Mutations in a minibinder against spermidine N(1)-acetyltransferase

The target is spermidine N(1)-acetyltransferase: MKDRLRDMTSDDLDMVLGWRNHPDVRRWMYTQQVIEIEEHKAWFKRAETMPERHLLIYEQDEKPLGFVNLSMVDQRAARAEWGFYLAPEAPRGTGARLGACSLDHAFSTLFIHKLCGEVLANNSRSLLFHERLGFQREATLRHHFYDGHTYHDVIGFGLLIEDWHSMQQGTTL

The starting binder is: MREELKQYLISILMANGYEKKYAEAIAEYVMDHFAEKGISTYKIKATLKRVEDNSENVDSAVKTAESKGVVKNVKKN

Computed backbone of the complex, before any changes:
């Protein structure tokens, strides 16, 4: 089975929007309302002009199964943020493979020094996922997100390239 | 295009004290990797400029190539 990340193109817009608006994906996003196609197109058009924004499609055997966003937030420090979501029909275990593929891309292709992620504190599945990938919890951002009814804490994660290299050495040995 | 960007990366690596043989092997690997990922030339240029501007980022890129088996026992001049 061949895993890869490729650049998102305009041909992917409808597919990615369908994933993003699925209730199982949408409930964990900062913007929880349904995103309209015109808003989605405008977002993609803006991102295409920004070399720091990497919008990627994760594939297994050329089947698209997830979306990954890697965005540089400090060019000089080579610090980036990431986010992702899976196709709702993705088989069990797809997330772990998408995660491993995304880390390889960030560190070995984009030469990122530090990769950061933010996770809602009640998203136990994503918290465990980041820890299993080797991210470290670096912050608890108290009441960082308001969903229109309740305040939520957000957990900040970070992973350094040297941490990733250490994991690669242990894995290949 | 590809050759121009590869030569640019070689120049970055050599300016940071890496011997030409390592610079050439690393640059070839990196350019093949960019092609495999389908990254646009525009984003490649931005990435390489960022790497050029930070010698720690250059050294990290070399360490990554070494961990991938592209080069072995790399030393800086």
């Amino acid at each position: 089975m061949k895993d890869r990340l490729r650049d998102m193109t305009s041909d992917d817009l409808d597919m990615v929007l369908g994933w993003r608006n699925h209730p199982d994906v949408r409930r964990w996003m900062y913007t929880q309302q349904v995103i309209e196609i015109e808003e989605h197109k405008a977002w993609f058009k803006r991102a295409e002009t920004m070399p720091e924004r990497h919008l990627l499609i994760y594939e297994q055997d050329e089947k698209p199964l997830g979306f990954v966003n890697l965005s540089m937030v400090d060019q000089r420090a080579a610090r980036a943020e990431w986010g992702f979501y899976l196709a709702p029909e993705a088989p069990r275990g797809t997330g772990a493979r998408l995660g491993a593929c995304s880390l390889d891309h960030a560190f070995s292709t984009l030469f990122i020094h530090k990769l950061c992620g933010e996770v809602l504190a009640n998203n136990s599945r994503s918290l465990l996922f980041h820890e299993r990938l080797g991210f470290q919890r670096e912050a608890t951002l108290r009441h960082h997100f308001y969903d229109g009814h309740t305040y939520h804490d957000v957990i900040g994660f970070g992973l350094l390239i040297e941490d990733w290299h250490s994991m690669q050495q242990g894995t290949t040995l | 295009m590809r050759e121009e960007l590869k030569q640019y990366l070689i120049s970055i690596l050599m300016a940071n004290g890496y011997e030409k043989k390592y610079a050439e092997a690393i640059a070839e690997y990196v350019m093949d990797h960019f092609a495999e990922k389908g990254i646009s030339t525009y984003k490649i240029k931005a990435t390489l400029k960022r790497v050029e501007d930070n010698s720690e980022n250059v050294d990290s890129a070399v360490k990554t190539a070494e961990s991938k088996g592209v080069v072995k026992n790399v030393k800086k001049n």

All the structures and binding outcomes here are computed predictions, and none has been measured in an experiment.

1. The starting binder is our template, the design we mutate and compare against until a better one replaces it. Its F34, in helix 2, rests against the target's T109. Does the binder bind better with F34->M? No, predicted binding is about the same. Methionine also rests on T109, while the binder's I39 and S40 pick up contacts with the target's H105 and D7. An aromatic ring appears dispensable here, but the template stays as it is.

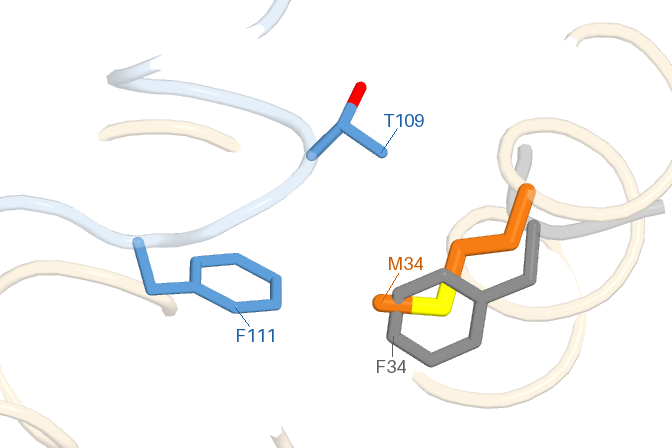
F34->M is shown with the old side chain in gray, the new one in orange, and target residues T109 and F111 in blue. Only one of the repeated predictions is pictured each time, with dashes for its possible hydrogen bonds; the text follows the consensus of the predictions, so the two can differ.

2. Suppose we keep the ring that lies on the target's T109 and add a hydroxyl. How does F34->Y change affinity? It is predicted to leave it essentially unchanged. Tyrosine keeps the packing and adds a hydrogen bond to the backbone of T109, which may only repay the cost of taking the hydroxyl out of water. We keep F34.

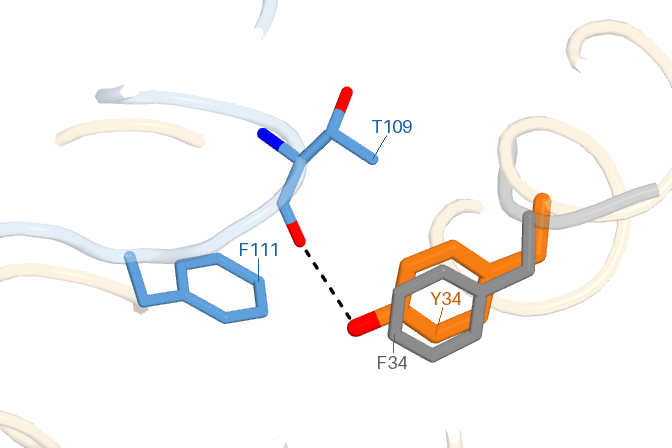
F34->Y is shown beside target residues T109 and F111.

3. In the binder's helix 4, T64 sits against the target's S108 and hydrogen-bonds to its H165. Is it true or false that T64->S makes a weaker binder? True, predicted binding weakens, and T64 stays. The variant cannot be placed reliably on the target, so its contacts are unknown. Serine retains the hydroxyl but lacks the methyl group, which suggests that this small piece of packing matters.

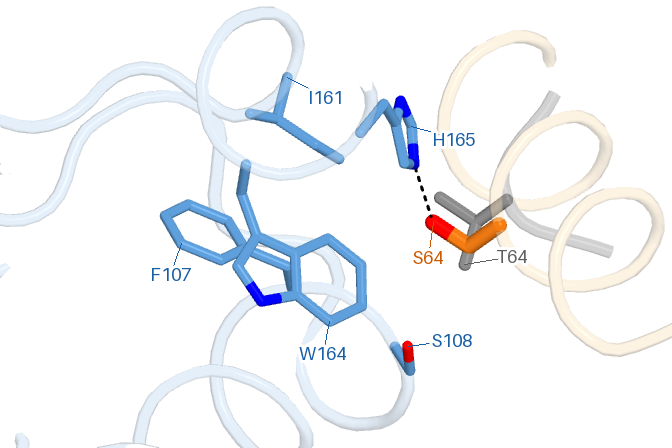
T64->S is shown among target residues F107, S108, I161, W164 and H165.

4. The binder's K37, in helix 2, leans on the target's H105. Is K37->R a gain-of-affinity mutation? No, computed affinity hardly moves. Yet arginine forms a salt bridge with the target's D104 and both packs against and hydrogen-bonds to its H105 and T109. Perhaps desolvating and immobilizing a long, charged side chain costs as much as those contacts return. The template keeps lysine.

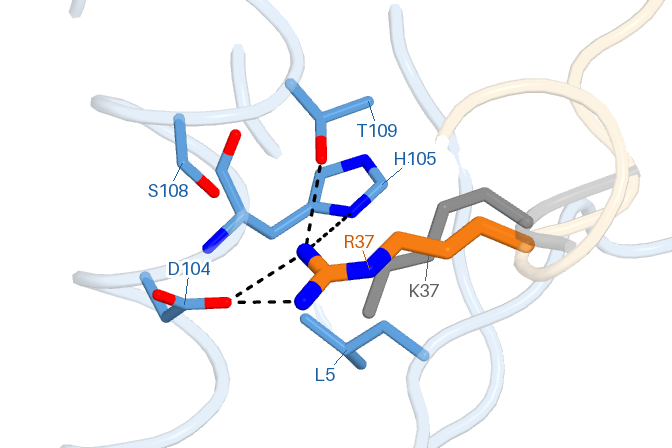
K37->R is shown with target residues L5, D104, H105, S108 and T109.

5. The binder's R50, in helix 3, lies against the target's M72, Q75 and A78, and hydrogen-bonds to Q75 and the backbone of L110 and F111. This trial changes it together with F34, which touches the target's T109. Would F34->Y/R50->Y bind less well than the template? Yes, it is predicted to bind less well, and we set it aside. No dependable arrangement of the complex emerges. Since F34->Y alone is neutral, suspicion falls on position 50, where tyrosine probably cannot reproduce arginine's reach and hydrogen bonding.

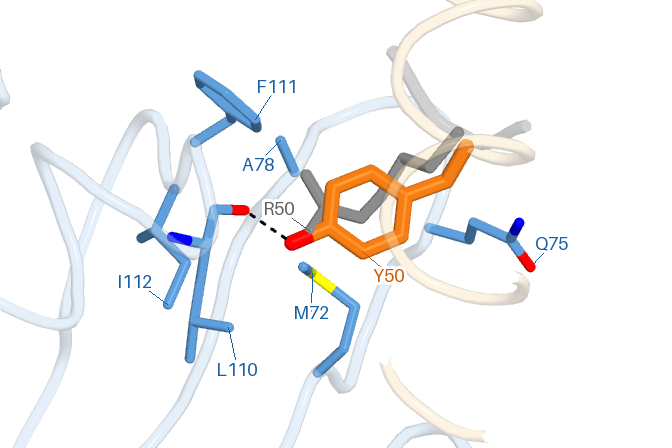
R50->Y is shown with target residues M72, Q75, A78, L110, F111 and I112.

6. The binder's S40, in a loop, just grazes the target's D7, and its S67, in helix 4, scarcely reaches the target's H165. What would you expect S40->K/S67->M to do to binding, if anything? It is predicted to strengthen it, and both mutations enter the template. K40 still only grazes D7, but M67 lies against the target's H165 and Q168. The binder's Y42 also shifts its hydrogen bond from the backbone of the target's T49 to that of E48. Methionine's longer reach is a plausible explanation, although neither mutation is tested alone.

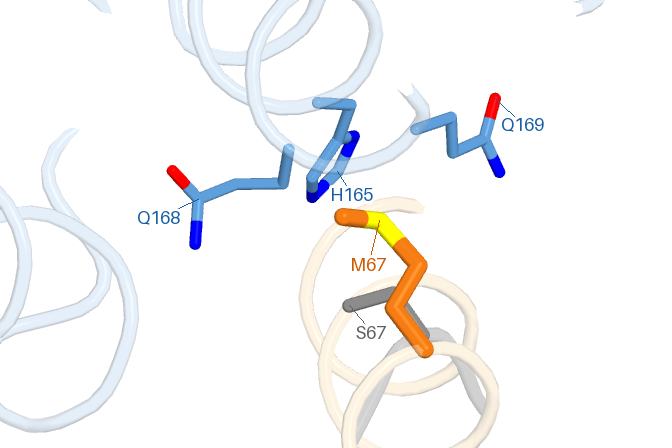
S67->M is shown next to target residues H165, Q168 and Q169.

7. G38, in a loop of the binder, makes only glancing contact with the target's D7. Does the binder bind better with G38->D? No, predicted binding is far worse, so glycine stays. With no trustworthy model of the complex, we can only infer why. Aspartate may be repelled by the like charge of D7, or the loop may need a backbone shape that glycine adopts more easily.

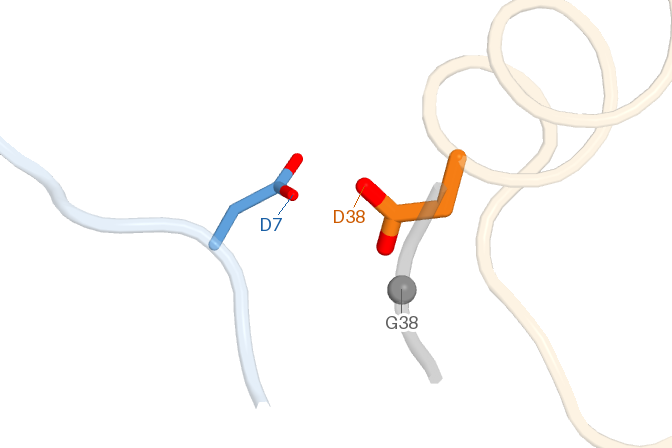
G38->D is laid onto the template's pose near target residue D7.

8. In the binder's helix 3, K43 contacts the target's P51 and H54 and hydrogen-bonds to the backbone of R53, while T47 sits against the target's L110 and F111. How does K43->I/T47->S change affinity? It is predicted to lower it sharply, and we keep neither mutation. The binder's placement becomes uncertain. Isoleucine cannot make lysine's hydrogen bond, and serine offers less nonpolar surface than threonine, so either change or both could be responsible.

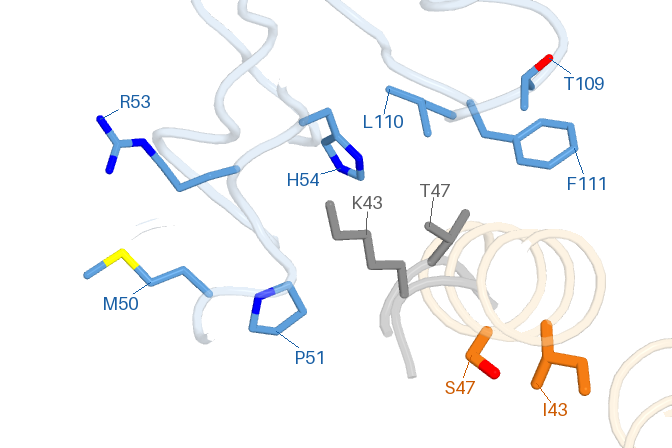
K43->I/T47->S is overlaid on the template's pose, with target residues including P51, R53, H54, L110 and F111.

9. The binder's A61, in helix 4, touches the target's F111. Is it true or false that A61->G weakens binding? True, and the predicted loss is large, so A61 remains. No reliable structure is available to show the cause. Removing the methyl group probably leaves a gap beside F111, and glycine's flexibility may also loosen the helix.

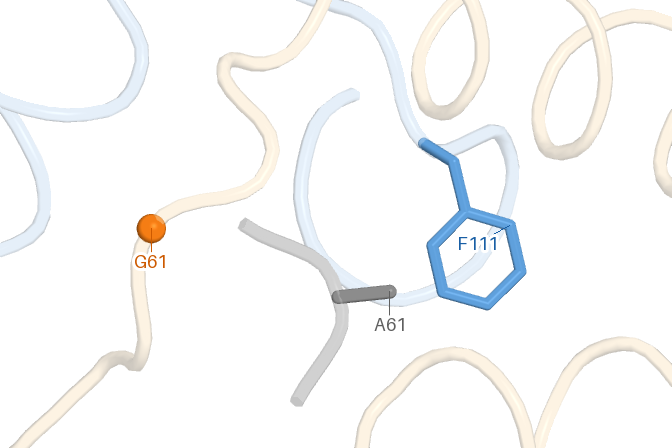
A61->G is placed on the template's pose beside target residue F111.

10. Return to the binder's T47, against the target's L110 and F111, and consider also its K63, in helix 4, which lies along the target's H165. Does T47->E/K63->H bring a gain in affinity? No, computed affinity falls steeply, and the template is unchanged. The variant finds no convincing position on the target. A carboxylate pressed against two hydrophobic side chains is a likely problem, but we cannot separate its effect from that of the histidine.

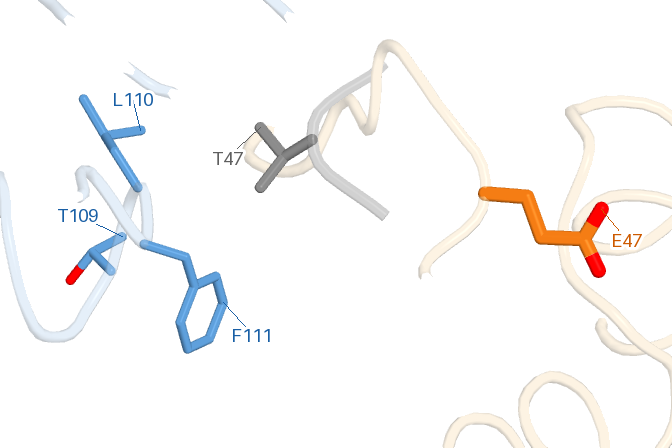
T47->E is superimposed on the template's pose near target residues T109, L110 and F111.

11. The binder's N57, in helix 4, hydrogen-bonds to the backbone of the target's F111. Would the N57->V variant bind less well than the template? No, it is predicted to bind far better, and it becomes the template. Valine only brushes the target's A78 and F111. The binder's R50 also loses its hydrogen bond to the F111 backbone, while M67 gains contact with the target's Q169. These contacts do not readily explain so large a gain. Possibly a compact, nonpolar side chain is easier to accommodate here than an amide that must shed water.

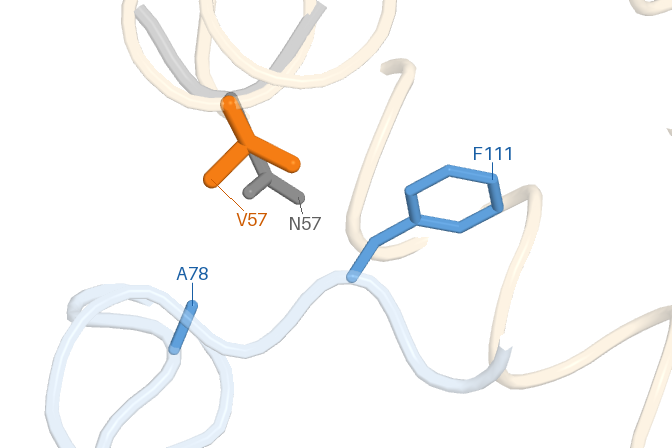
N57->V is shown with target residues A78 and F111.

12. The binder's V57 now makes that light contact with the target's A78 and F111. What would you expect V57->Y to do to the strength of binding? It is predicted to weaken it greatly, so valine stays. Tyrosine nevertheless packs against A78 and hydrogen-bonds to the backbone of the target's R76, A77 and A78. The binder's R50 regains its bond to the F111 backbone but loses its packing against A78, hinting that the ring crowds it. Both asparagine and tyrosine make hydrogen bonds here and fare worse than valine, so size and nonpolar character may matter more.

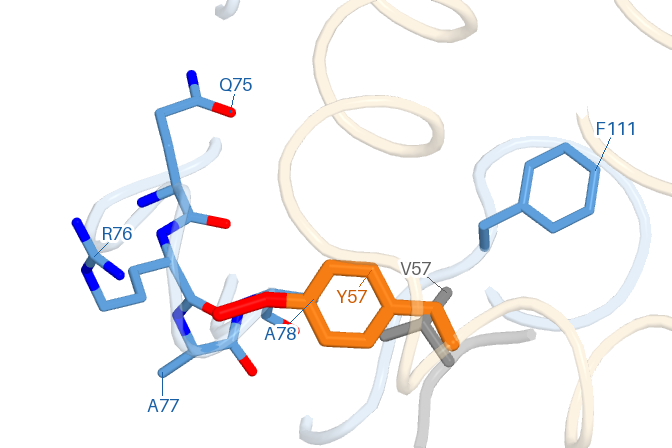
V57->Y is shown among target residues Q75, R76, A77, A78 and F111.

13. In helix 4, the binder's T64 still touches the target's S108 and hydrogen-bonds to H165, and the binder's K68 forms a salt bridge with the target's D104. Does the binder bind better with T64->S/K68->H? No, modelled binding is far worse, and both mutations are dropped. Serine keeps the bond to H165 but loses the packing against S108, and histidine replaces the salt bridge with a hydrogen bond. A new salt bridge from the binder's K40 to the target's E48 apparently cannot compensate. The result agrees with trial 3, though histidine's share of the loss is unknown.

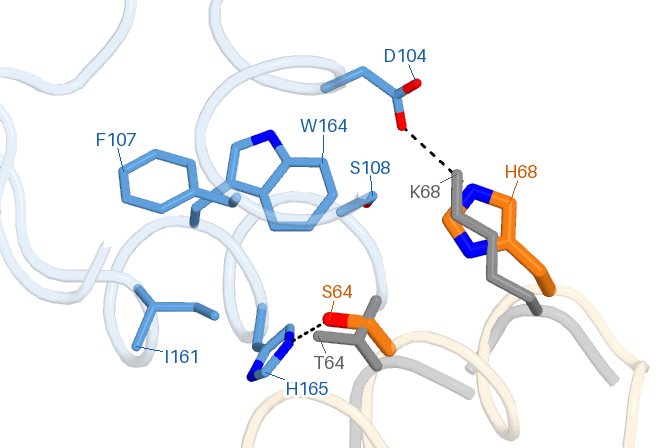
T64->S/K68->H is shown with target residues including D104, S108 and H165.

14. In the present template, K37 only skims the target's L5, H105 and T109, while K63 rests on the target's H165. How does K37->Y/K63->E change affinity? It is predicted to lower it substantially, and both lysines stay. The modelled complex is too uncertain to read contacts from. A rigid ring may fit poorly where flexible lysine and arginine are tolerated, or reversing the charge at position 63 may be costly.

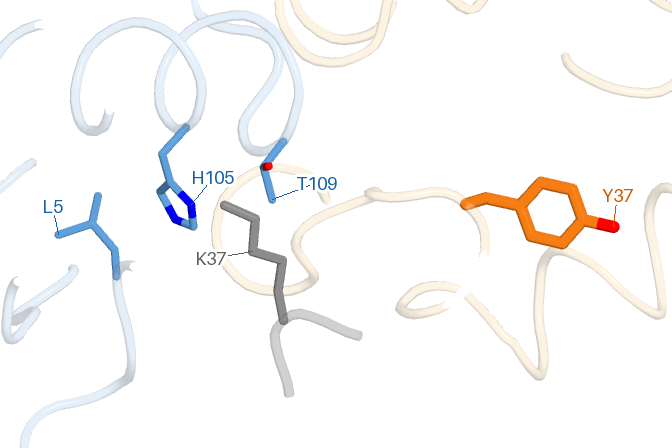
K37->Y is laid onto the template's pose beside target residues L5, H105 and T109.

15. The binder's R50 still lies across the target's M72, Q75 and A78, with hydrogen bonds to Q75 and the L110 backbone, and its K63 still meets the target's H165. Is it true or false that R50->L/K63->L makes a weaker binder? True, it is predicted to be much weaker, with no well-defined placement, and we discard it. Leucine can pack, but its side chain cannot hydrogen-bond. That fits our reading of trial 5, although the change at position 63 may also contribute.

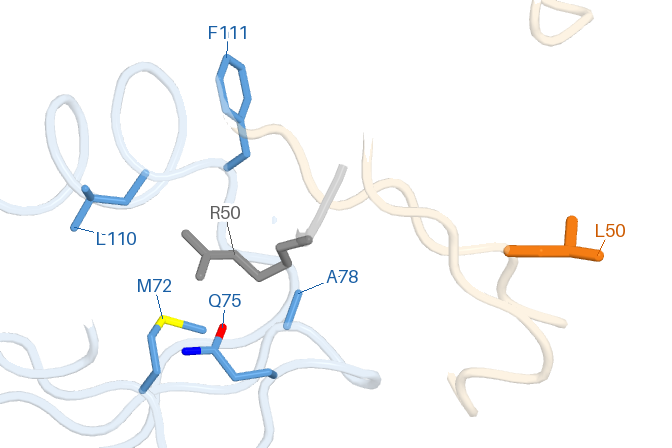
R50->L is overlaid on the template's pose with target residues M72, Q75, A78, L110 and F111.

16. The binder's T47, in helix 3, faces the target's L110 and F111 and touches both. Is T47->I a gain-of-affinity mutation? Yes, predicted affinity improves, and the mutation is kept. Isoleucine contacts the same two residues. It is branched like threonine, but larger and without the hydroxyl, so it probably matches this hydrophobic patch better.

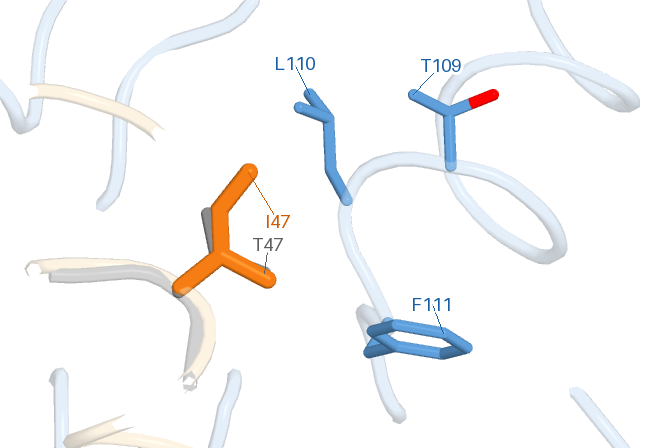
T47->I is shown beside target residues T109, L110 and F111.

The best design of the series carries S40->K/T47->I/N57->V/S67->M and is predicted to bind far better than the starting binder: MREELKQYLISILMANGYEKKYAEAIAEYVMDHFAEKGIKTYKIKAILKRVEDNSEVVDSAVKTAEMKGVVKNVKKN

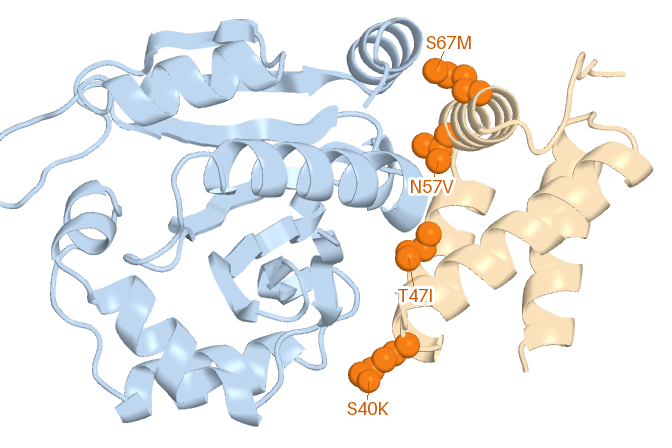
The whole final complex is shown with the target in pale blue, the binder in pale orange, and the side chains that differ from the start as orange spheres.

What, then, does this target want from a binder? The predictions favor nonpolar cover for its L110 and F111, with the binder's I47 touching both, V30, V51 and A61 gathered around F111, and a compact valine at 57 on the edge. Along the binder's helix 4, they favor threonine at 64 against the target's S108 and H165. Methionine at 67 extends that surface to the target's Q168 and Q169, though its benefit is seen only together with K40.

The favored designs also retain the binder's long, positively charged K43, R50, K63 and K68, with the caveat that each is changed only alongside another residue. Binder position 34 accepts phenylalanine, methionine or tyrosine, and 37 accepts lysine or arginine. The predictions disfavor trimming a methyl group at 61 or 64, placing aspartate at 38 or tyrosine at 57, and probably making 47 smaller or charged. Extra hydrogen bonds alone are a poor guide to predicted affinity on this surface, where the size and nonpolar fit of a side chain seem to count for more.